The surface this nanobody covers on its target, a DUF7674 family protein from Achromobacter, is built mostly from helices, with a short stretch of loop. It offers aromatic and aliphatic side chains mixed with polar and charged ones.

Target sequence: MMEVLRGFVNKFRQCEFIRCGLEDEVEYWGEDIPVMLLFARIGREIVENFDKTPLETRRWIFSLIEEGMSDPDLNLQNHVATGLLEALDGSMKRDGYAMGDEISCQLGKQSQEYLVEWQKWSN

Starting nanobody: EVQLVESGGGLVQPGRSLTLSCAASGFTGSPDLMGWYRQAPGKQRELVAAIFSGYTEYADSVKGRFTISRDNAKNSIYLQMNSLRPEDTALYYCAAVGLTGPAYYWGQGTQVTVSS

The two are predicted to dock like this:
């Protein structure tokens, strides 16, 4: 169970800015960090580095997110949705952030549907 | 200004129970994650329990004995600690985190001592 969640998080470590962010979170909280915080950090790093991220890397990142949202393991889906996607949405809605529409267009179908419903209730 | 205030610590005998409370104030909205960490003298700080809305995580050493809960009306979290052991002796800290930012908030801690 926890191994599935950490395994999914580890897939993102191929991307350097995500790997560095995950390492910073673990350094601050320790190795027993709540896994939800790792998912949230991924969402924040994607937004922070989006304008500098090549298109092929963007496609790979968003494909991986959609894999998580489509996975039959509902616990994994919930961590991607509540942790990663909600953090991504909150980060891209900050004042002065210009790439929100571009990020929204690159999300897969399951991810887009989740955020549309979540945005109705968060605002 | 954001503040977290713990209470409920004390000296208890092994096998007994305690409830810790953490009252949160000064937040604009609710923090996304709240939880409890503990630190015994000479040891690293460790996670005890965390709560995200209704999702909970526990350290293996406390599963089945401790329960974290949240009262949204009072903006508070609680840690029910049953079947206390001497190994649970530590300073217990309340923590709160916003998932969209790196804002980390800590209380000053409440001491739990489990001893005969």
């Amino acid at each position: 169970m926890m191994e599935v969640l950490r395994g999914f998080v580890n897939k993102f470590r191929q991307c350097e800015f995500i790997r560095c962010g995950l390492e910073d979170e673990v350094e601050y909280w320790g190795e027993d960090i709540p896994v939800m915080l790792l998912f949230a950090r991924i969402g924040r790093e994607i937004v922070e580095n989006f304008d500098k991220t090549p298109l092929e890397t963007r496609r790979w990142i968003f494909s991986l997110i959609e894999e998580g949202m489509s996975d039959p393991d509902l616990n994994l889906q919930n961590h991607v949705a509540t942790g990663l996607l909600e953090a991504l949405d909150g980060s891209m809605k900050r004042d002065g952030y210009a790439m929100g529409d571009e990020i929204s267009c690159q999300l897969g179908k399951q991810s887009q549907e989740y955020l549309v419903e979540w945005q109705k209730w968060s605002n | 200004e954001v503040q977290l205030v713990e209470s409920g610590g004390g000296l208890v005998q092994p096998g007994r129970s305690l409830t810790l409370s953490c009252a949160a104030s000064g937040f604009t909205g609710s923090p996304d994650l709240m939880g409890w960490y503990r630190q015994a003298p000479g040891k690293q700080r460790e996670l005890v329990a965390a709560i995200f809305s209704g999702y909970t995580e526990y350290a293996d050493s406390v599963k089945g004995r401790f329960t974290i809960s949240r009262d949204n009306a009072k903006n508070s979290i609680y840690l029910q600690m049953n079947s206390l052991r001497p190994e649970d002796t530590a300073l217990y800290y309340c923590a709160a985190v916003g998932l969209t930012g790196p804002a980390y908030y800590w209380g000053q801690g409440t001491q739990v001592t489990v001893s005969s």

Residues are numbered sequentially along each chain, not by an antibody scheme. All structures and outcomes here are computed predictions, and none comes from an experiment. Each step ranks a variant against the current lead, the best design up to that point.

## Step 1: Positions 52 and 100

Q: The binder's F52, in CDR2, rests on target P34 and M36, and its T100, in CDR3, on target A87 and G90. Does F to Y at position 52, with T to A at position 100, weaken or strengthen predicted binding?

A: It strengthens it greatly, and this variant becomes the current lead. Y52 lies against target M36 and H79 and hydrogen-bonds to H79, while the A100 backbone bonds to target S91. Binder Y37 and Y55 also gain hydrogen bonds, to the target's W29 backbone and N75 respectively. The added hydroxyl and smaller side chain may both help, but this step cannot separate them.

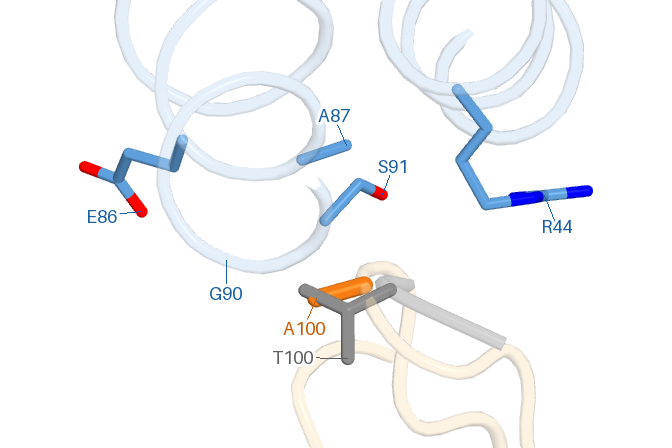
T to A at position 100, with the old side chain gray, the new one orange, and target residues including A87, G90 and S91 blue. Here and below, any dashes link polar atoms that lie close in one sampled model; the text follows the consensus of the predictions, so the two can differ.

## Step 2: Position 102

Q: In CDR3, P102 leans on target R44. Would one anticipate weaker binding from P to G at position 102?

A: Yes, weaker binding is predicted. Glycine only grazes R44, and other contacts loosen, including the packing of binder Y52 on target H79. Trading rigid proline for flexible glycine probably leaves the loop less well shaped.

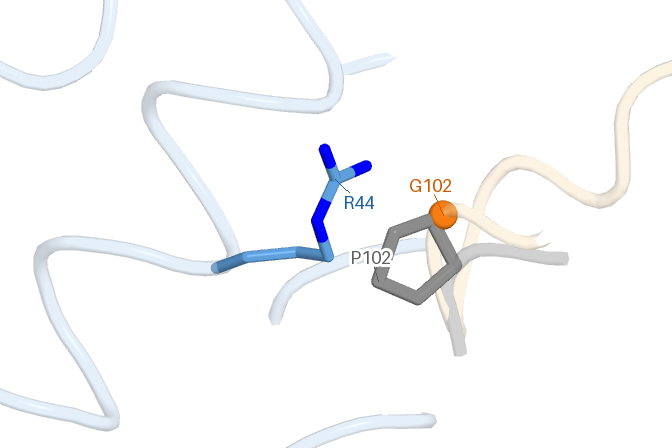
P to G at position 102, beside target R44.

## Step 3: Positions 99 and 104

Q: In CDR3, L99 touches target M36 and A40, and its backbone bonds to R44. Binder Y104 lies on target Y28 and W29 and hydrogen-bonds to E25. True or false: L to K at position 99, with Y to N at position 104, loosens predicted binding.

A: True, by a wide margin. The variant cannot be placed reliably on the target, so there are no new contacts to read. A charge in a greasy site and the loss of an aromatic ring are both plausible costs.

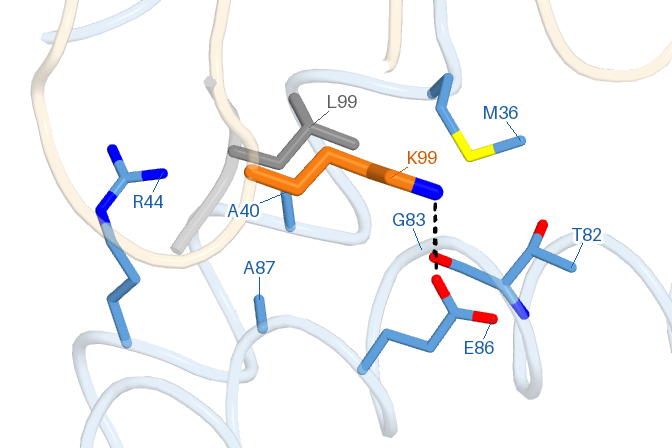
L to K at position 99, near target M36, A40 and R44.

## Step 4: Position 52

Q: Binder Y52 meets target M36 and H79, hydrogen-bonding to the latter. How would Y to T at position 52 change engagement with the target?

A: It sharply weakens modelled engagement. Threonine keeps M36 but loses H79, and binder Y55 lets go of target M1 and its bond to N75. A hydroxyl on so short a side chain apparently cannot span the gap.

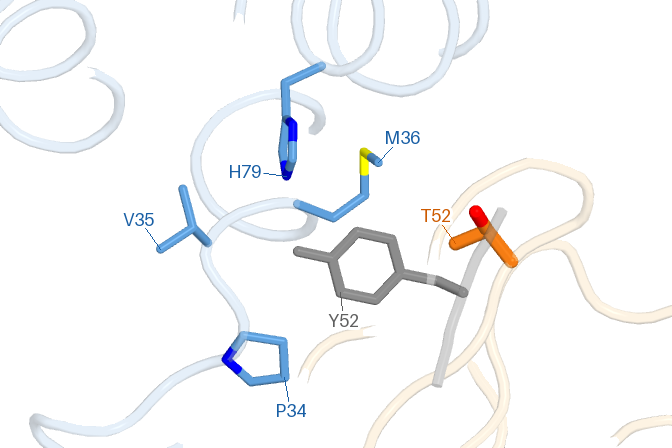
Y to T at position 52, with target P34, M36 and H79.

## Step 5: Position 99

Q: The side chain of binder L99 sits against target M36 and A40. How does L to F at position 99 look for binding?

A: Promising: predicted binding improves, and F99 joins the current lead. The residue keeps those contacts and its backbone bond to target R44, and adds target L37, G83 and A87. Binder Y104 also gains a bond to R44. The larger ring probably fills a nonpolar hollow more completely, outweighing the loss of binder Y37's bond to target W29.

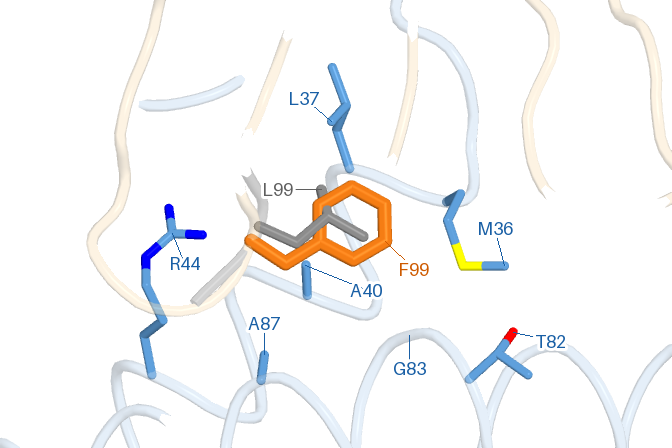
L to F at position 99, among target M36, L37, A40, G83 and A87.

## Step 6: Position 57

Q: In CDR2, E57 touches target M2 and P34 and hydrogen-bonds to the backbone of V35. Does E to R at position 57 weaken or strengthen binding?

A: It weakens predicted binding severely, and no dependable bound arrangement emerges. Glutamate can accept a hydrogen bond from a backbone amide, a job that the longer, positive arginine is unlikely to take over.

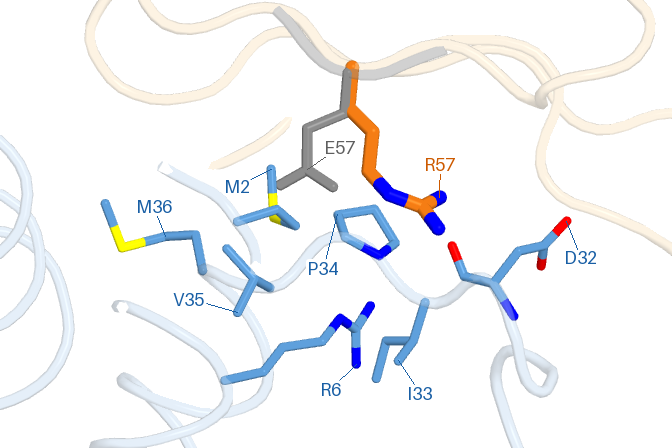
E to R at position 57, laid onto the earlier design's pose, near target M2, P34 and V35.

## Step 7: Positions 100 and 102

Q: Binder A100 contacts target G90 and bonds through its backbone to S91, while binder P102 rests on target R44. Should we expect A to S at position 100, with P to L at position 102, to bind less well than the current lead?

A: Yes, weaker binding is expected. Serine hardly reaches G90. Leucine spreads over target A40, R41 and R44, yet binder F99 and Y104 lose their bonds to R44. The loop may have shifted, though neither replacement can be blamed alone.

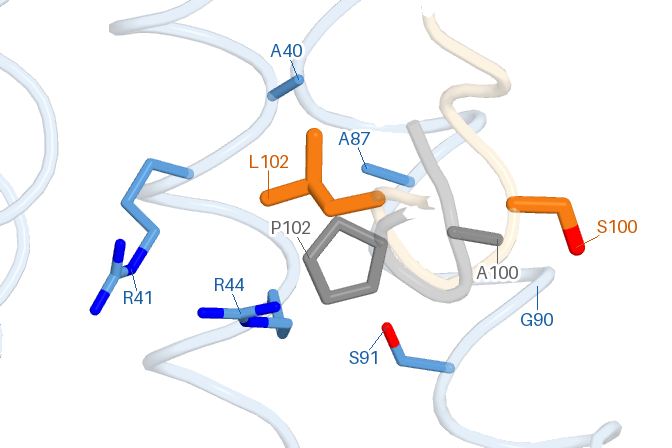
A to S at position 100 and P to L at position 102, with target R41, R44, G90 and S91.

## Step 8: Position 59

Q: In CDR2, A59 just brushes target D32. True or false: A to H at position 59 makes the binder hold less tightly.

A: False; computed binding is roughly equal, and the current lead keeps alanine. Histidine hydrogen-bonds to target D32, and binder Y37 regains its bond to target W29. Such bonds may do little more than repay the cost of displacing water.

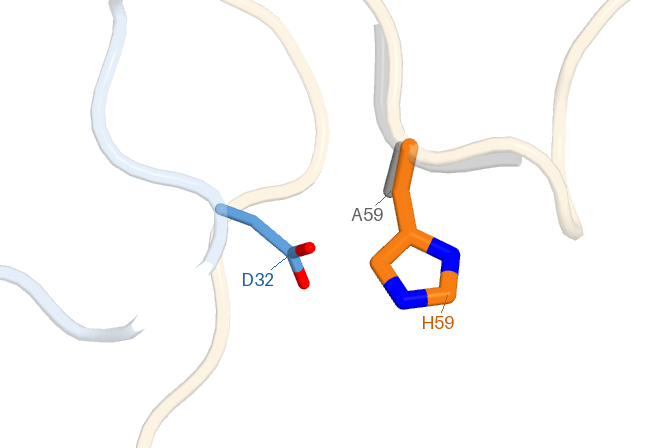
A to H at position 59, beside target D32.

## Step 9: Position 102

Q: Binder P102 lies against target R44. How would P to Q at position 102 change engagement?

A: It weakens predicted engagement. Glutamine still lies against R44, so the contacts do not explain the decline. Proline's restraint on the backbone may be what is missing.

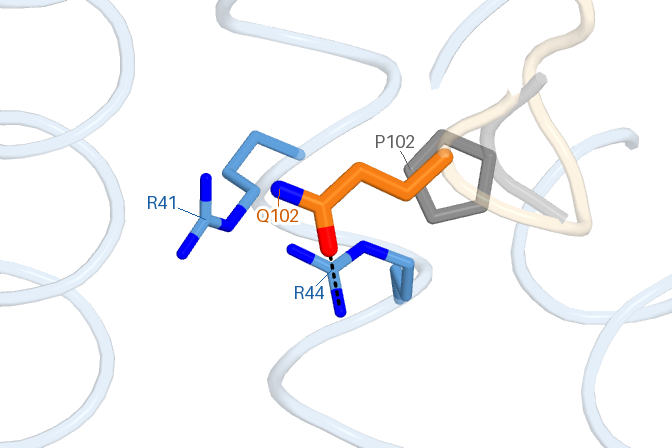
P to Q at position 102, near target R41 and R44.

## Step 10: Position 52

Q: Binder Y52 touches target M36 and bonds to H79. How does Y to R at position 52 look for binding?

A: Poor; predicted binding deteriorates greatly. Arginine keeps M36, bonds to the target's T82 backbone and forms a salt bridge with E86. However, it gives up H79, and binder Y55 loses its bond to target N75. The new polar links seem a poor exchange for tyrosine's fit against H79.

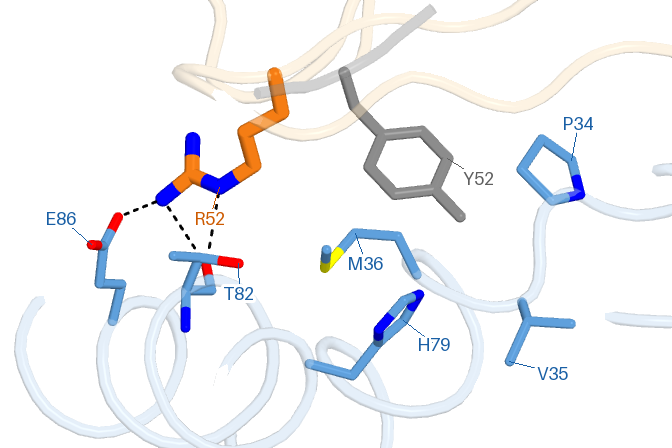
Y to R at position 52, with target M36, H79, T82 and E86.

## Step 11: Position 104

Q: Binder Y104 lies on target Y28 and W29 and hydrogen-bonds to E25 and R44. Does Y to N at position 104 weaken or strengthen binding?

A: It weakens modelled binding. Asparagine still meets Y28 and W29, but the bonds to E25 and R44 vanish, as does binder P102's contact with R44. It is probably too short to reach those charged partners.

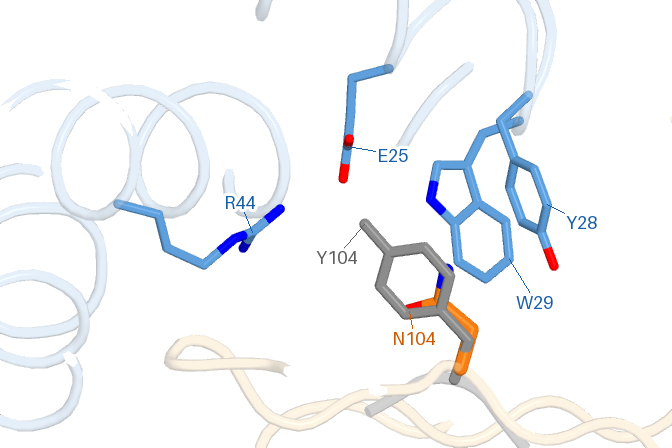
Y to N at position 104, among target E25, Y28, W29 and R44.

## Step 12: Position 104

Q: Take the same tyrosine, touching target E25, Y28, W29 and R44. Would one anticipate weaker binding from Y to W at position 104?

A: Yes, much weaker binding is predicted. Tryptophan retains only W29, and binder P102 again leaves target R44. Being aromatic is apparently not enough: the bulkier ring lacks the hydroxyl and probably fits poorly beside Y28.

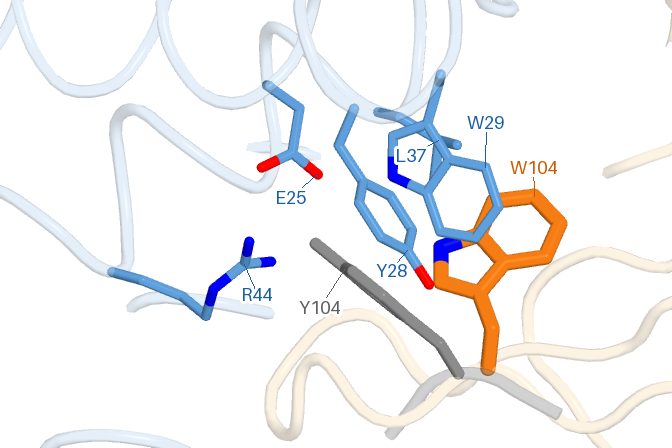
Y to W at position 104, with target E25, Y28, W29 and R44.

## Step 13: Position 101

Q: In CDR3, G101 makes only glancing contact with target R44 and R94. True or false: G to L at position 101 loosens binding.

A: False; predicted binding is about the same, and glycine stays. Leucine settles against target R94, while binder A100 loses its backbone bond to target S91. The gain and loss may cancel.

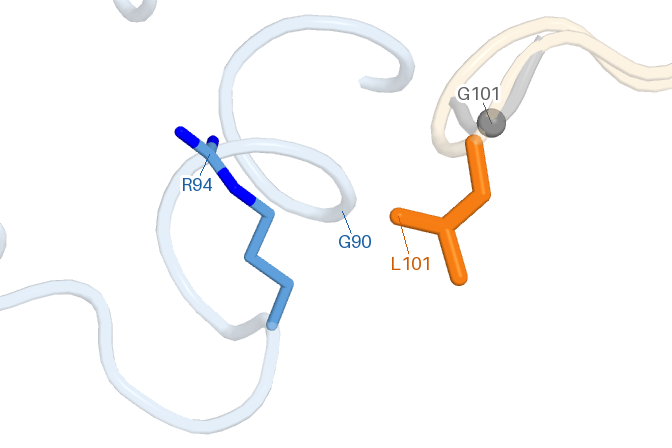
G to L at position 101, near target G90 and R94.

## Step 14: Position 55

Q: In CDR2, Y55 covers target M1, N75, N78 and H79, hydrogen-bonding to the asparagines. How would Y to E at position 55 change engagement?

A: It greatly weakens computed engagement. Glutamate only skims N75 and N78. The patch likely suits a broad, neutral ring with a polar tip better than a smaller, charged group that prefers water.

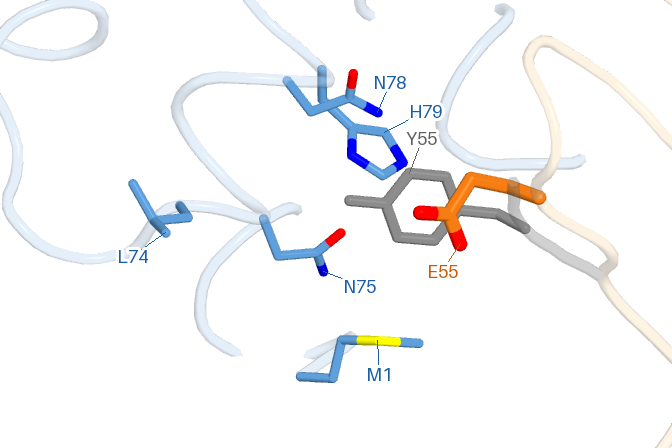
Y to E at position 55, with target M1, N75, N78 and H79.

## Step 15: Positions 52 and 104

Q: Binder Y52 engages target M36 and H79, and binder Y104 engages target E25, Y28, W29 and R44. How does Y to H at position 52, with Y to L at position 104, look for binding?

A: Very poor; predicted binding falls steeply. Histidine keeps M36 and bonds to the target's T82 backbone but loses H79. Leucine keeps Y28 and W29 without the hydrogen bonds. Binder Y55 also slips from target H79. Either replacement could contribute, since each removes a tyrosine's polar contacts.

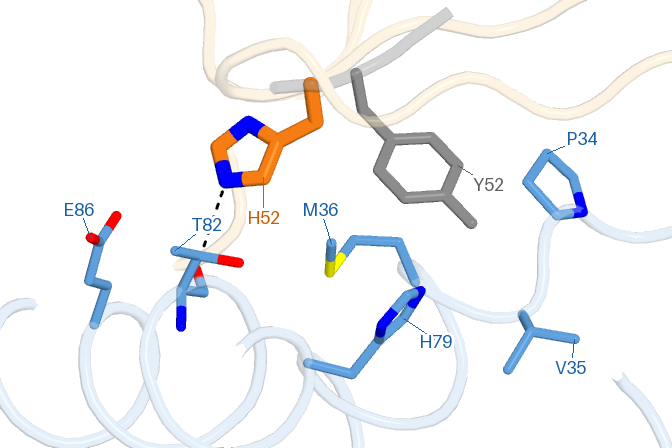
Y to H at position 52, near target M36, H79 and T82.

## Step 16: Position 98

Q: In CDR3, G98 has no lasting contact with the target. Does G to H at position 98 weaken or strengthen binding?

A: It strengthens predicted binding, and H98 enters the current lead. Histidine makes no consistent target contact either. Binder Y37 regains its bond to the target's W29 backbone, but that also happens in step 8 without benefit, so the contacts leave the gain unexplained. Replacing glycine may steady the loop.

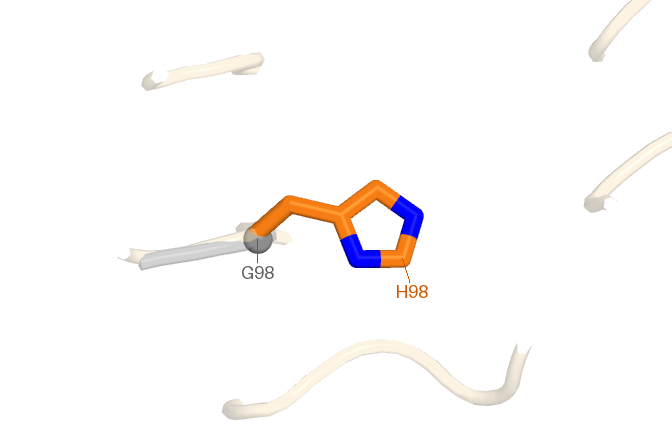
G to H at position 98, with no target residue near enough to draw.

## Step 17: Position 102

Q: In the current lead, P102 still rests on target R44. Should we expect P to Y at position 102 to bind less well?

A: Yes, weaker binding is expected. Tyrosine touches R44, but binder F99 and Y104 lose their hydrogen bonds to it. Again, proline seems to matter for the loop shape it supports.

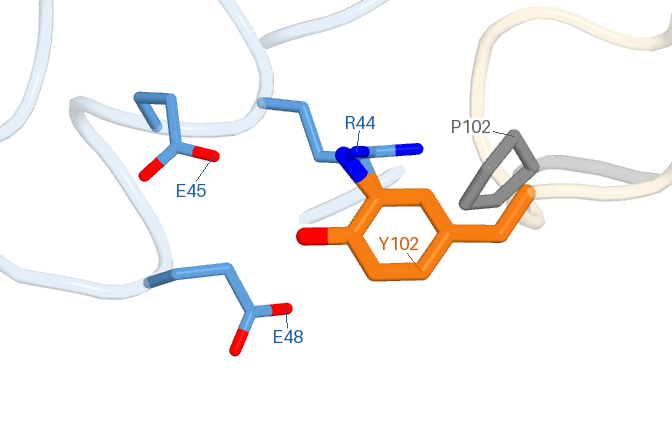
P to Y at position 102, with target R44, E45 and E48.

## Step 18: Position 50

Q: In CDR2, A50 sits against target P34. True or false: A to I at position 50 gives looser binding than the current lead.

A: True; modelled binding is far looser. Isoleucine still touches P34, but binder L33 leaves that proline, binder L47 stops packing on target D32, and binder Y37 loses its bond to target W29. New bonds to the backbones of target Y28 and T82 do not compensate. The branched side chain probably wedges a close fit apart.

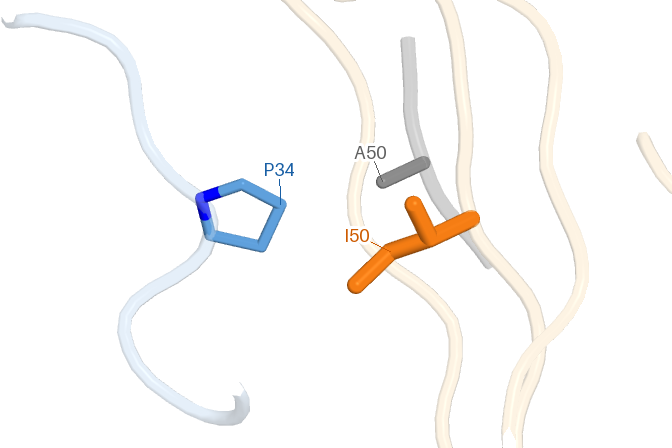
A to I at position 50, beside target P34.

## Step 19: Positions 55 and 97

Q: Binder Y55 covers target M1, N75, N78 and H79, while V97, in CDR3, touches target W29 and L37. How would Y to Q at position 55, with V to F at position 97, change engagement?

A: It weakens predicted engagement greatly. Glutamine only brushes N75, N78 and H79, and phenylalanine keeps L37 but loses W29. Binder Y37 and Y104 lose their bonds to target W29 and R44 respectively. Lost coverage at 55 and crowding at 97 are both plausible, and cannot be separated here.

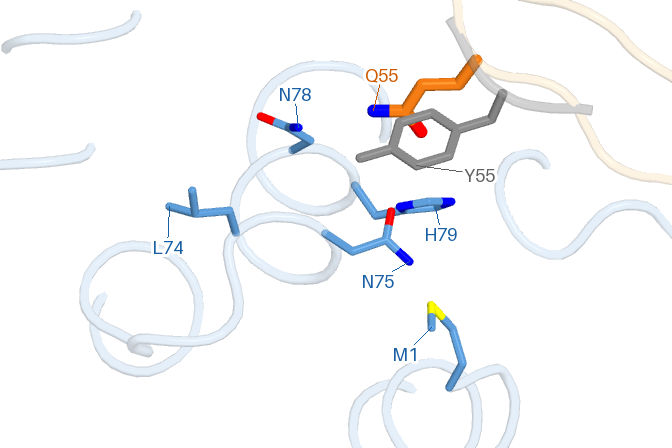
Y to Q at position 55, near target M1, N75, N78 and H79.

## What the target wants

The best design is the current lead from step 16, predicted to bind far better than the start. It carries F to Y at position 52, G to H at position 98, L to F at position 99 and T to A at position 100.

Final sequence: EVQLVESGGGLVQPGRSLTLSCAASGFTGSPDLMGWYRQAPGKQRELVAAIYSGYTEYADSVKGRFTISRDNAKNSIYLQMNSLRPEDTALYYCAAVHFAGPAYYWGQGTQVTVSS

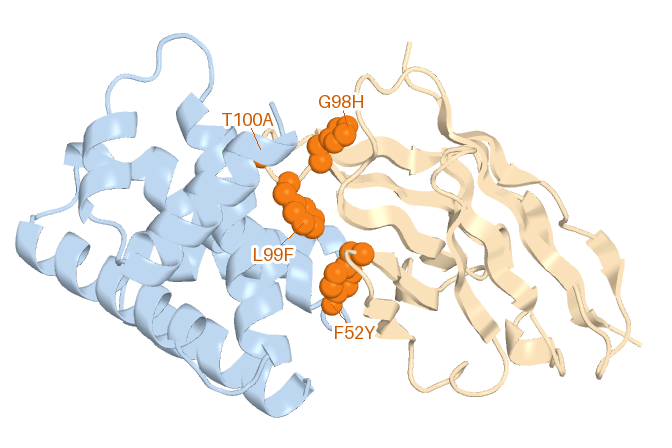
The whole final complex, with the target pale blue, the binder pale orange, and side chains that differ from the start as orange spheres.

The predictions favor tyrosines that both pack and hydrogen-bond: binder Y52 against target H79, Y55 against target N75 and N78, and Y104 across target Y28 and W29, reaching E25 and R44. They prefer phenylalanine at 99 for the nonpolar site around target M36, L37 and A40, and glutamate over arginine at 57, facing the target's V35 backbone. The binder's framework adds Y37 and W106 on target W29 and L47 on target P34, though these are never varied.

Elsewhere, the predictions favor a small alanine at 50, proline at 102 and histidine over glycine at 98, the last two perhaps for loop shape. Alanine at 100 and valine at 97 belong to the best design, but neither is tested alone. The replacements to avoid are those that remove the interface tyrosines, add bulk at 50, reverse the charge at 57 or give up the proline. An extra hydrogen bond or salt bridge does not by itself improve predicted binding, especially when it disturbs the surrounding fit.